# Minibinder against an OstA-like domain: the strand 1 and helix 1 interface

The target is an organic solvent tolerance-like N-terminal domain-containing protein from Oxalobacteraceae, and the stretch used here may be one domain of it. The binder is a 74-residue minibinder.

Target sequence: MRFLLAALALTLPMLASAERADRFQKTVISYDGDMHYDTVKGVSKFSDHVEASKGSLLISSDYLTAAQSPEGDYLYTVTSLKDNVAKFKQKQDSANDKWVNGEGKSIAYREKDDLLTIDDNAKVRIIENGNVTGEATGAKITYDAKTEQIVVKSASDTTGSGKKVRSMLILMPKPAPLKK

Starting binder sequence: MRNKKKISITKKLPKSLSADALDRELAEMVAYIIEFIVQQHGLGWEIENVNVEAEDDGDDYIYTVYVDFKRIPQ

In silico complex, binder last:
């Protein structure tokens, strides 16, 4: 009586859901212009209608620099020419159809921390089911994609520029549910 | 998609390389660029120009290889 148990190895939960976290996805960079790779500095540069995608995260700009850390993680820094803005959008995991859209003069995505930073004329919008439900502006906005937290910093003068730019948060009422 | 792209790569190489070793390194840099454009943008590109620049850096040269590509019509 030989074969006594049939314990199927439950493979586990490598649930497809874990694959959906954007921070574990490949980064794909599309661009219309030129590309330069500096192996000494570990830096790549891309120009002209640059788009970087990583799962649902999409970052767009006129220029992108990808710098690799000694540990292999990337810092993506995007900028745009004077009449254009750098932008990102990303779906939030916490809801079925909730997106964050951000824009500014420059955006940095630090892969190690899954952290987006928008510098200079920063604006972020929350969009739920196609409707803007929140908006924030400031000199600098940080978005932690793991926790979905947004931090707004005003342009008060830590830099000594003397400009006074107040931060603003706008909350919009959600559309009324369909009746009954 | 644009009809033209310029792709370049910079690499530091010791000045002590033999001529044959240098030629092999530069060919590998061109091959990397060709492989890159095919992986990123598919087939259908022809090379219009290859340019190599060198900057003096002590015991090394810093080489940059530029390849100009043009889209082949379907």
């Amino acid at each position: 009586m030989r074969f006594l148990l049939a314990a199927l190895a439950l493979t586990l939960p490598m649930l497809a859901s874990a694959e959906r976290a954007d921070r574990f996805q490949k980064t794909v960079i599309s661009y219309d212009g030129d590309m330069h790779y500096d192996t000494v500095k570990g830096v790549s540069k891309f120009s002209d209608h640059v788009e970087a995608s990583k799962g649902s995260l999409l970052i767009s700009s006129d220029y992108l620099t990808a710098a690799q850390s000694p540990e292999g993680d990337y810092l993506y820094t995007v900028t745009s020419l004077k009449d254009n803005v750098a932008k990102f959008k990303q779906k939030q995991d916490s809801a079925n159809d909730k997106w964050v859209n951000g824009e500014g003069k420059s955006i940095a995505y630090r892969e190690k921390d899954d952290l987006l930073t928008i510098d200079d004329n920063a604006k972020v919008r929350i969009i739920e089911n196609g409707n803007v439900t929140g908006e924030a502006t400031g000199a600098k906005i940080t978005y932690d994609a793991k926790t979905e937290q947004i931090v707004v910093k005003s342009a008060s003068d830590t830099t000594g520029s003397g400009k006074k730019v107040r931060s603003m948060l706008i909350l919009m009422p959600k559309p009324a549910p369909l009746k009954k | 998609m644009r009809n033209k792209k310029k792709i370049s790569i910079t690499k530091k190489l010791p000045k002590s390389l033999s001529a044959d070793a240098l030629d092999r390194e530069l060919a590998e840099m061109v091959a990397y660029i060709i492989e890159f454009i095919v992986q990123q943008h598919g087939l259908g590109w022809e090379i219009e120009n290859v340019n190599v620049e060198a900057e003096d850096d002590g015991d090394d040269y810093i080489y940059t290889v530029y390849v100009d590509f043009k889209r082949i019509p379907q």

No binding was ever measured: every structure and every outcome on this page was computed with a structure prediction model.

## The site and the starting interface

The target offered a strand, G33 to D38, flanked by loop residues Y31, D32, T39, V40 and D48. The site mixed acidic residues (D32, D34, D38, D48) with larger side chains that can be packed against (Y31, M35, Y37).

Binder strand 1 paired with the target strand through backbone hydrogen bonds from K6, S8 and T10 to M35, Y37 and T39. Around that pairing, binder R2 formed a salt bridge with target D48, the K5 side chain hydrogen-bonded to the backbone of Y31 and D32, I7 sat against M35, and I9 against Y37 and T39. Binder helix 1 added Y32 on Y37, F36 on Y31 and M35, and H41 on Y31.

Each variant below was built on the running best at that point and compared with it.

## Strand 2 and the late part of helix 1

The first variant carried D57E, in binder strand 2. Binding of the target by this binder after D57E was predicted to remain comparable, so the starting design stayed the running best. Neither D57 nor E57 had a steady contact with the target. The substitution also kept the negative charge, which probably left little to change.

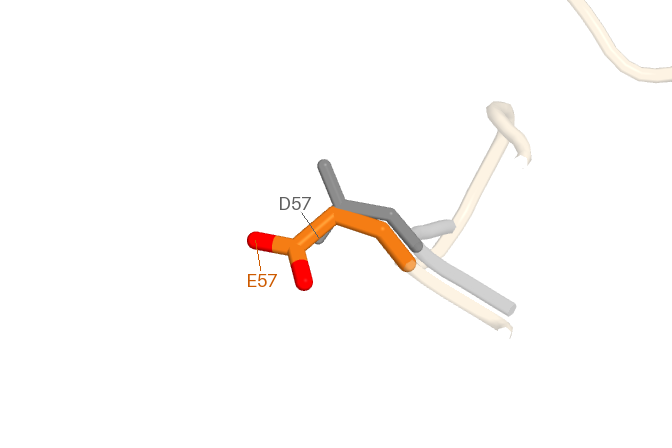
Close-up of D57E, with the old side chain in gray and the new one in orange; no target residue (blue) lies close enough to be drawn. Throughout, dashed lines are the polar contacts of just the one model drawn; some don't hold up in repeat predictions, and the text doesn't count them.

The next variant was H41Y, late in helix 1. It is likely to bind the target far less avidly than the running best, by prediction, and was not kept. H41 had hydrogen-bonded to target Y31 and rested against it. With Y41 the model gave no dependable placement at the site, perhaps because tyrosine is bulkier than histidine.

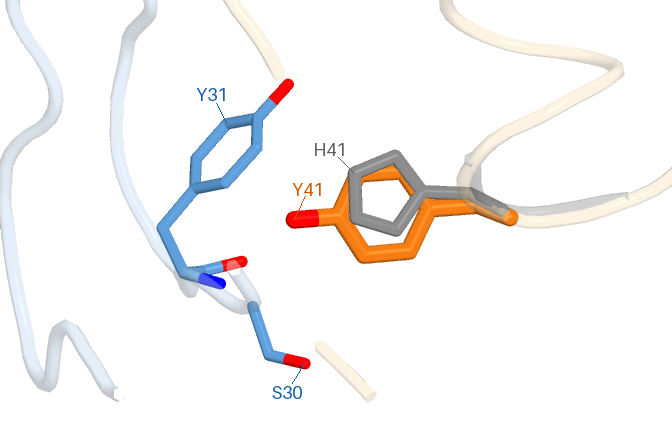
Close-up of H41Y, laid onto the earlier design's pose, with target residues S30 and Y31.

## The first half of strand 1

K6E and S8E were made together, at two positions that pair with the target strand. The predicted outcome of K6E with S8E for engagement of the target was a large loss, and neither was carried forward. K6 had lain against D34 and S8 had hydrogen-bonded to H36, besides their backbone bonds. No reliable pose remained. Two new negative charges near acidic D34 may have been unfavorable, but the pair doesn't show which one mattered.

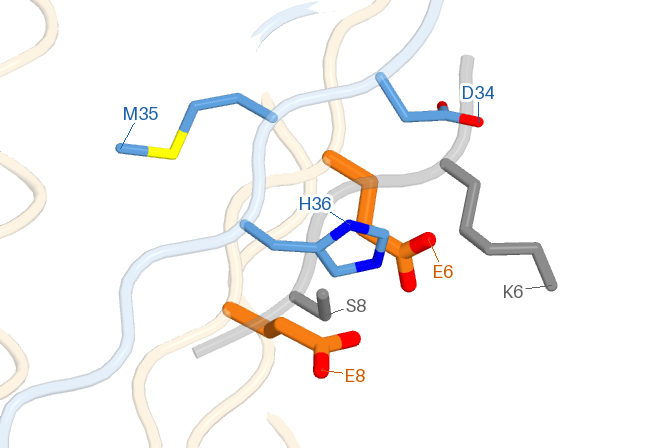
Close-up of K6E and S8E with target residues D34, M35 and H36.

K5F changed the neighboring residue. Binding of the target by this binder after K5F was predicted to deteriorate sharply, and K5 was retained. The lysine side chain had hydrogen-bonded to the backbone of target Y31 and D32. A phenylalanine side chain can't hydrogen-bond in that way, a likely part of the loss, and the model no longer placed the binder with confidence.

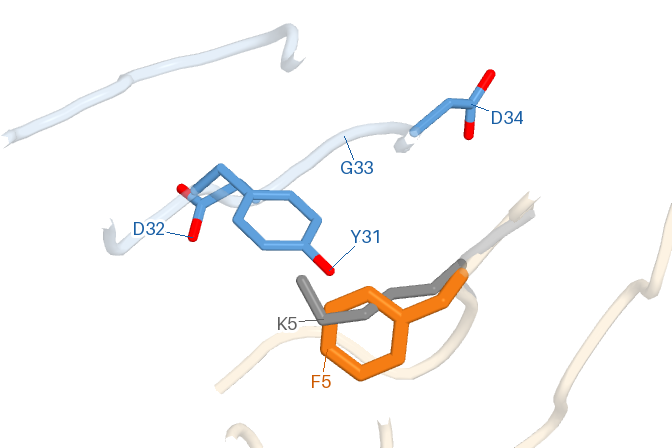
Close-up of K5F, laid onto the earlier design's pose, with target residues Y31, D32, G33 and D34.

I7E put a charged residue where isoleucine had rested on target M35. The I7E variant is predicted to bind the target less avidly than the running best, a plain loss rather than a drastic one, and I7 stayed. The contact with M35 could no longer be assigned reliably. A charged side chain is a poor match for nonpolar M35, which probably contributed.

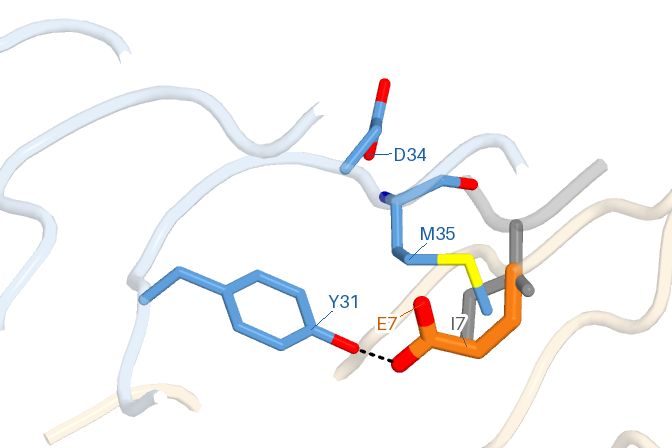
Close-up of I7E with target residues Y31, D34 and M35.

K5A and I7L were then tried together. The predicted outcome of K5A with I7L for engagement of the target was a large loss, so both original residues remained. A5 can't replace the lysine's side-chain hydrogen bonds to the backbone of Y31 and D32, while L7 is still nonpolar. That makes K5A the easier one to suspect, though the pair can't settle it. Again the binder had no trustworthy position.

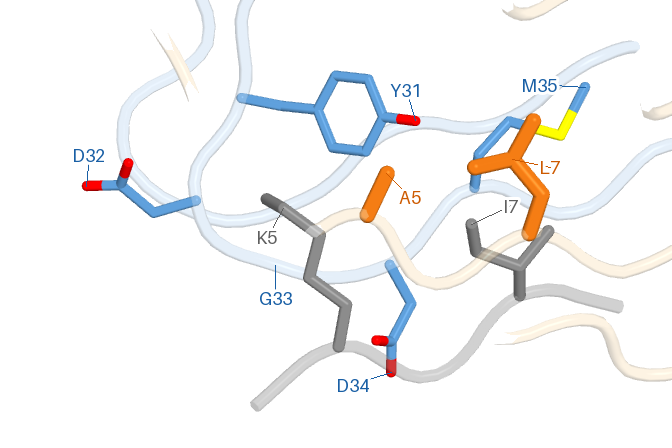
Close-up of K5A and I7L with target residues Y31, D32, G33, D34 and M35.

R2S and K6D altered two positively charged residues at once. Binding of the target by this binder after R2S with K6D was predicted to deteriorate sharply, and neither was kept. R2 had bridged to target D48 and lain against D32; K6 had lain against D34. Removing two positive charges and adding a negative one beside an acidic patch is a plausible reason for losing the pose, with the shares of the two substitutions unknown.

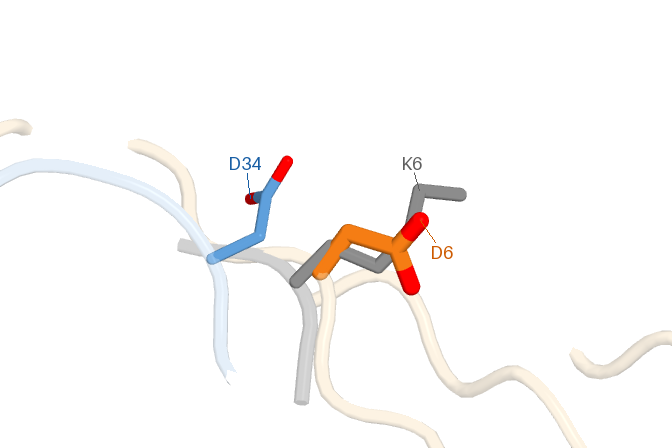
Close-up of K6D with target residue D34.

## The helix face and position 6

Y32A removed the aromatic ring that helix 1 had set against target Y37. The Y32A variant is likely to bind the target about as well as the running best, by prediction, and the starting design still stood. The contact with Y37 vanished, and binder I9 also lost its contacts with Y37 and T39. These losses don't explain the unchanged result.

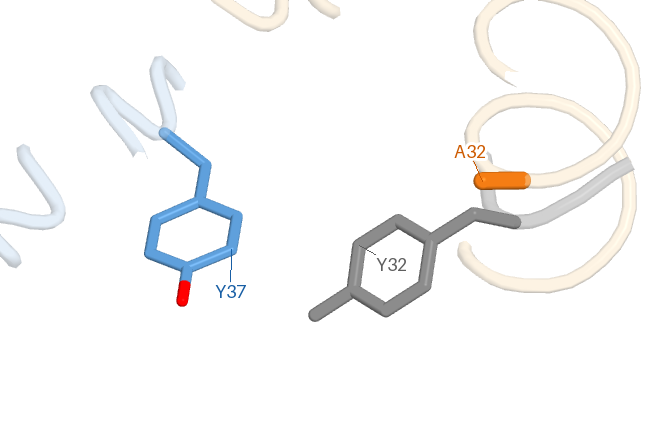
Close-up of Y32A with target residue Y37.

K6R and F36N came as a pair, one on strand 1 and one on helix 1. The predicted outcome of K6R with F36N for engagement of the target was an improvement, and the double variant became the running best. R6 kept the backbone bonds to D34 and M35 and the positive charge, but no longer lay against D34. N36 exchanged contacts with Y31 and M35 for a hydrogen bond to Y31. The contacts don't reveal which substitution helped.

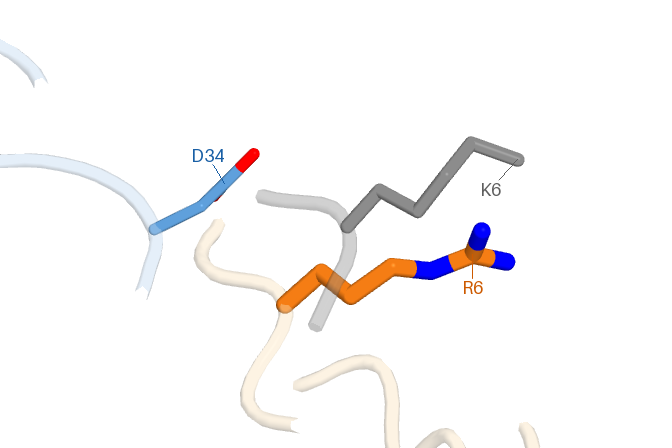
Close-up of K6R with target residue D34.

## Nonpolar positions of strand 1

I7V was a small trim to the side chain on target M35. Binding of the target by this binder after I7V was predicted to remain comparable, and the running best kept I7. V7 still rested on M35, as might be expected of another nonpolar residue. Elsewhere, binder Q40 gained a hydrogen bond to the backbone of target I29, and R2 lost its packing against D48.

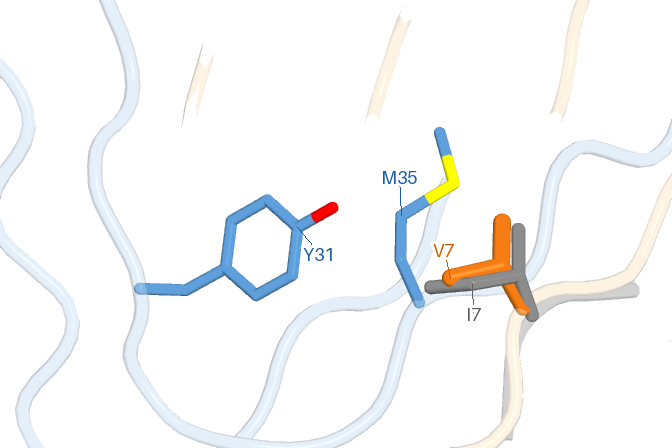
Close-up of I7V with target residues Y31 and M35.

I9A cut back the next nonpolar side chain along the strand. The I9A variant is predicted to bind the target far less avidly than the running best, so I9 stayed. Isoleucine had covered parts of target Y37 and T39. Alanine is much smaller and probably left that surface poorly filled; the model found no convincing pose.

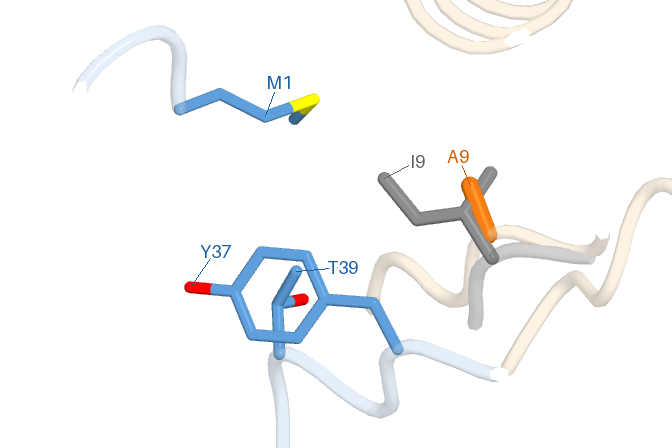
Close-up of I9A, laid onto the earlier design's pose, with target residues M1, Y37 and T39.

## Position 10 and the later turns of helix 1

T10Y and Q40Y introduced two tyrosines, one on each element. The predicted outcome of T10Y with Q40Y for engagement of the target was a large loss, and both were dropped. T10 had hydrogen-bonded to H36, lain against D38 and paired with Y37 and T39 through its backbone; Q40 had touched Y31. Neither set of contacts survived with any certainty. Added bulk is a possible cause, at one position or both.

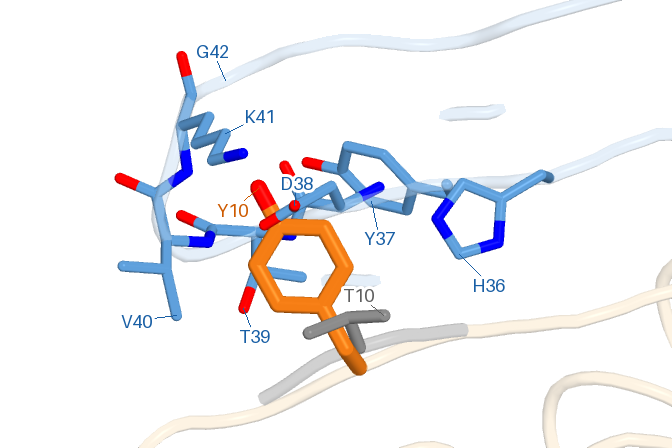
Close-up of T10Y, laid onto the earlier design's pose, with target residues H36 to G42.

N36E and Q40K placed opposite charges on helix 1. Binding of the target by this binder after N36E with Q40K was predicted to deteriorate sharply, and the running best was unchanged. N36 had hydrogen-bonded to target Y31, and Q40 had rested on the same residue. New charges facing a partly nonpolar surface may have been costly, but the two effects can't be separated.

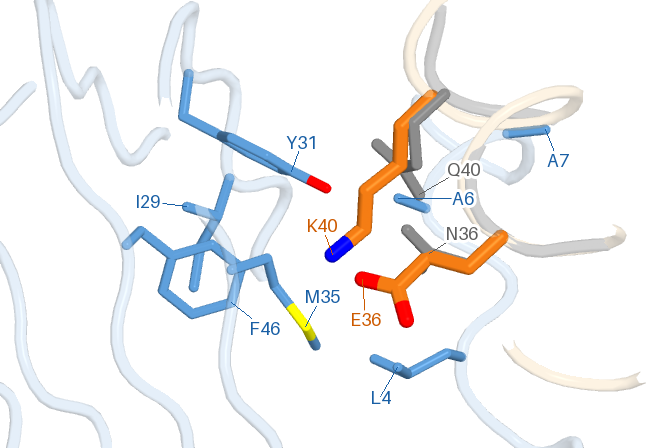
Close-up of N36E and Q40K, laid onto the earlier design's pose, with target residues including I29, Y31 and M35.

## Aromatic side chains around M35

Y32W enlarged the aromatic side chain on helix 1. The Y32W variant is likely to bind the target more avidly than the running best, by prediction, and W32 was carried forward. Tyrosine had touched only target Y37, whereas tryptophan reached both Y37 and M35. The larger aromatic surface plausibly accounts for the gain.

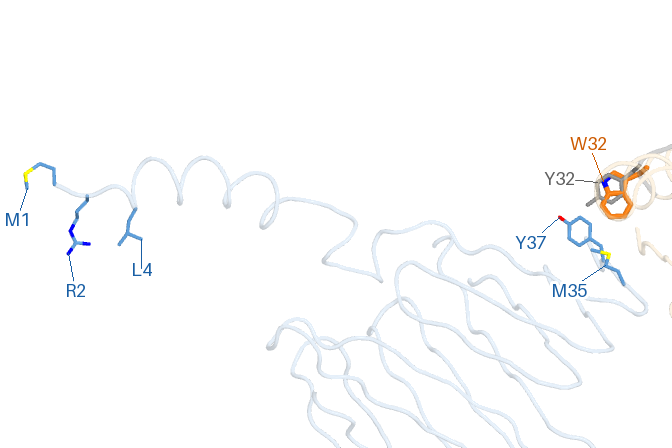
Close-up of Y32W with target residues M1, R2, L4, M35 and Y37.

I7F brought an aromatic ring to strand 1. The predicted outcome of I7F for engagement of the target was an improvement, and F7 joined the running best. The new side chain still lay on target M35 and also reached Y31, a likely benefit of its larger nonpolar surface. The T10 side chain lost its hydrogen bond to H36, evidently without cancelling the gain.

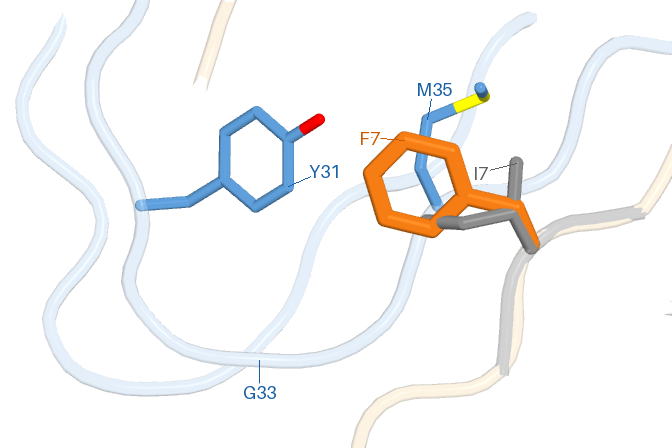
Close-up of I7F with target residues Y31, G33 and M35.

T10Y was then tested alone on this background. Binding of the target by this binder after T10Y was predicted to deteriorate sharply, and T10 was kept. Threonine had lain against D38 while its backbone paired with Y37 and T39. Tyrosine is far larger, which may be why no secure pose remained.

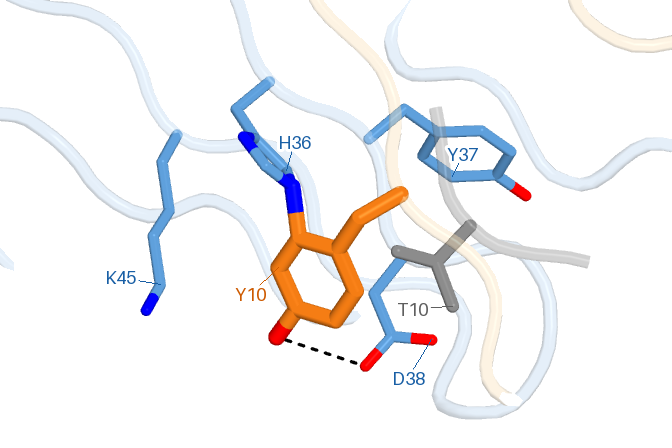
Close-up of T10Y with target residues H36, Y37, D38 and K45.

## Strand 1 beside helix 1

S8G and N36F were combined, the second restoring the phenylalanine of the starting design. The S8G and N36F variant is predicted to bind the target more avidly than the running best, and both substitutions were adopted. G8 kept the backbone pairing with M35 and Y37 but gave up the serine's hydrogen bond to H36, while T10 regained one there. N36 had no steady contact by this stage; F36 rested on M35. That nonpolar contact may have helped, but the contribution of S8G is unresolved. R2 lost its packing on D48.

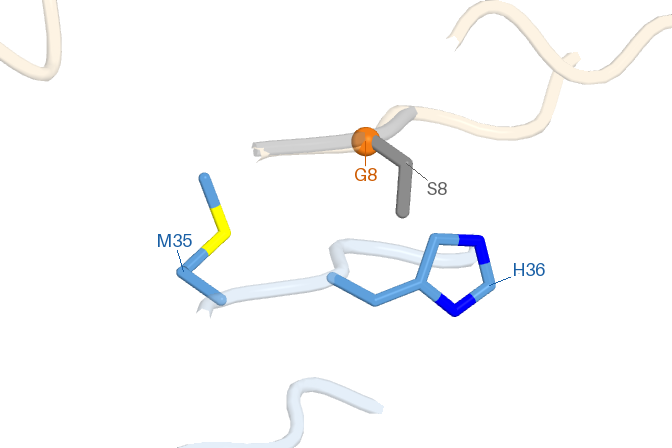
Close-up of S8G with target residues M35 and H36.

T10V replaced threonine with a residue of similar size. The predicted outcome of T10V for engagement of the target was a large loss, and T10 remained. Valine has no hydroxyl group, so it can't supply the side-chain hydrogen bond to H36. That is a plausible reason for the model losing its grip on the pose.

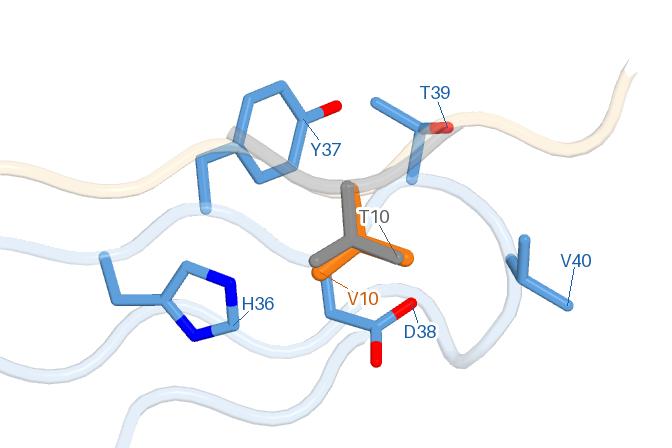
Close-up of T10V, laid onto the earlier design's pose, with target residues H36 to V40.

## The final design

The overall best was the S8G and N36F variant. Relative to the start it carried K6R, I7F, S8G and Y32W, with F36 back in place, and its predicted binding was far better.

Final binder sequence: MRNKKRFGITKKLPKSLSADALDRELAEMVAWIIEFIVQQHGLGWEIENVNVEAEDDGDDYIYTVYVDFKRIPQ

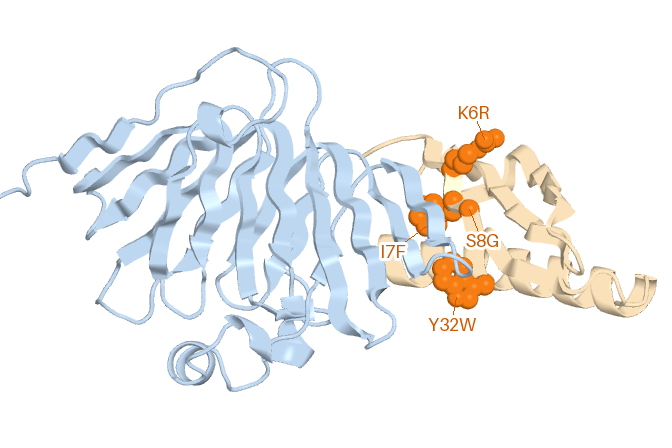
The whole final complex, with the target in pale blue, the binder in pale orange and the side chains that differ from the start as orange spheres.

## What this target wants from a binder

The predictions favor a binder strand that pairs with target residues M35 to T39, supported by a helix that covers M35 and Y37. Position 7 wants a nonpolar side chain: valine matched isoleucine, phenylalanine did better, and glutamate did worse. Position 9 needs more bulk than alanine. Position 10 favors threonine itself, small and bearing a hydroxyl, since both tyrosine and valine failed. Its bond to H36 can't be the whole story, because I7F improved the prediction while that bond was absent.

At position 32, tryptophan was favored, although alanine had cost nothing in the original background. F36 suits M35, but asparagine also appeared in an improved pair, so the preference is tentative. H41 is best left alone, at least rather than made tyrosine.

Near the acidic residues, K5 appears to matter for its side-chain hydrogen bonds. Positive charge at positions 2 and 6 fits the surroundings, and acidic replacements at position 6 are best avoided, though they were tested only in pairs. Glycine at position 8 is compatible with the backbone pairing, but its own benefit remains unproven.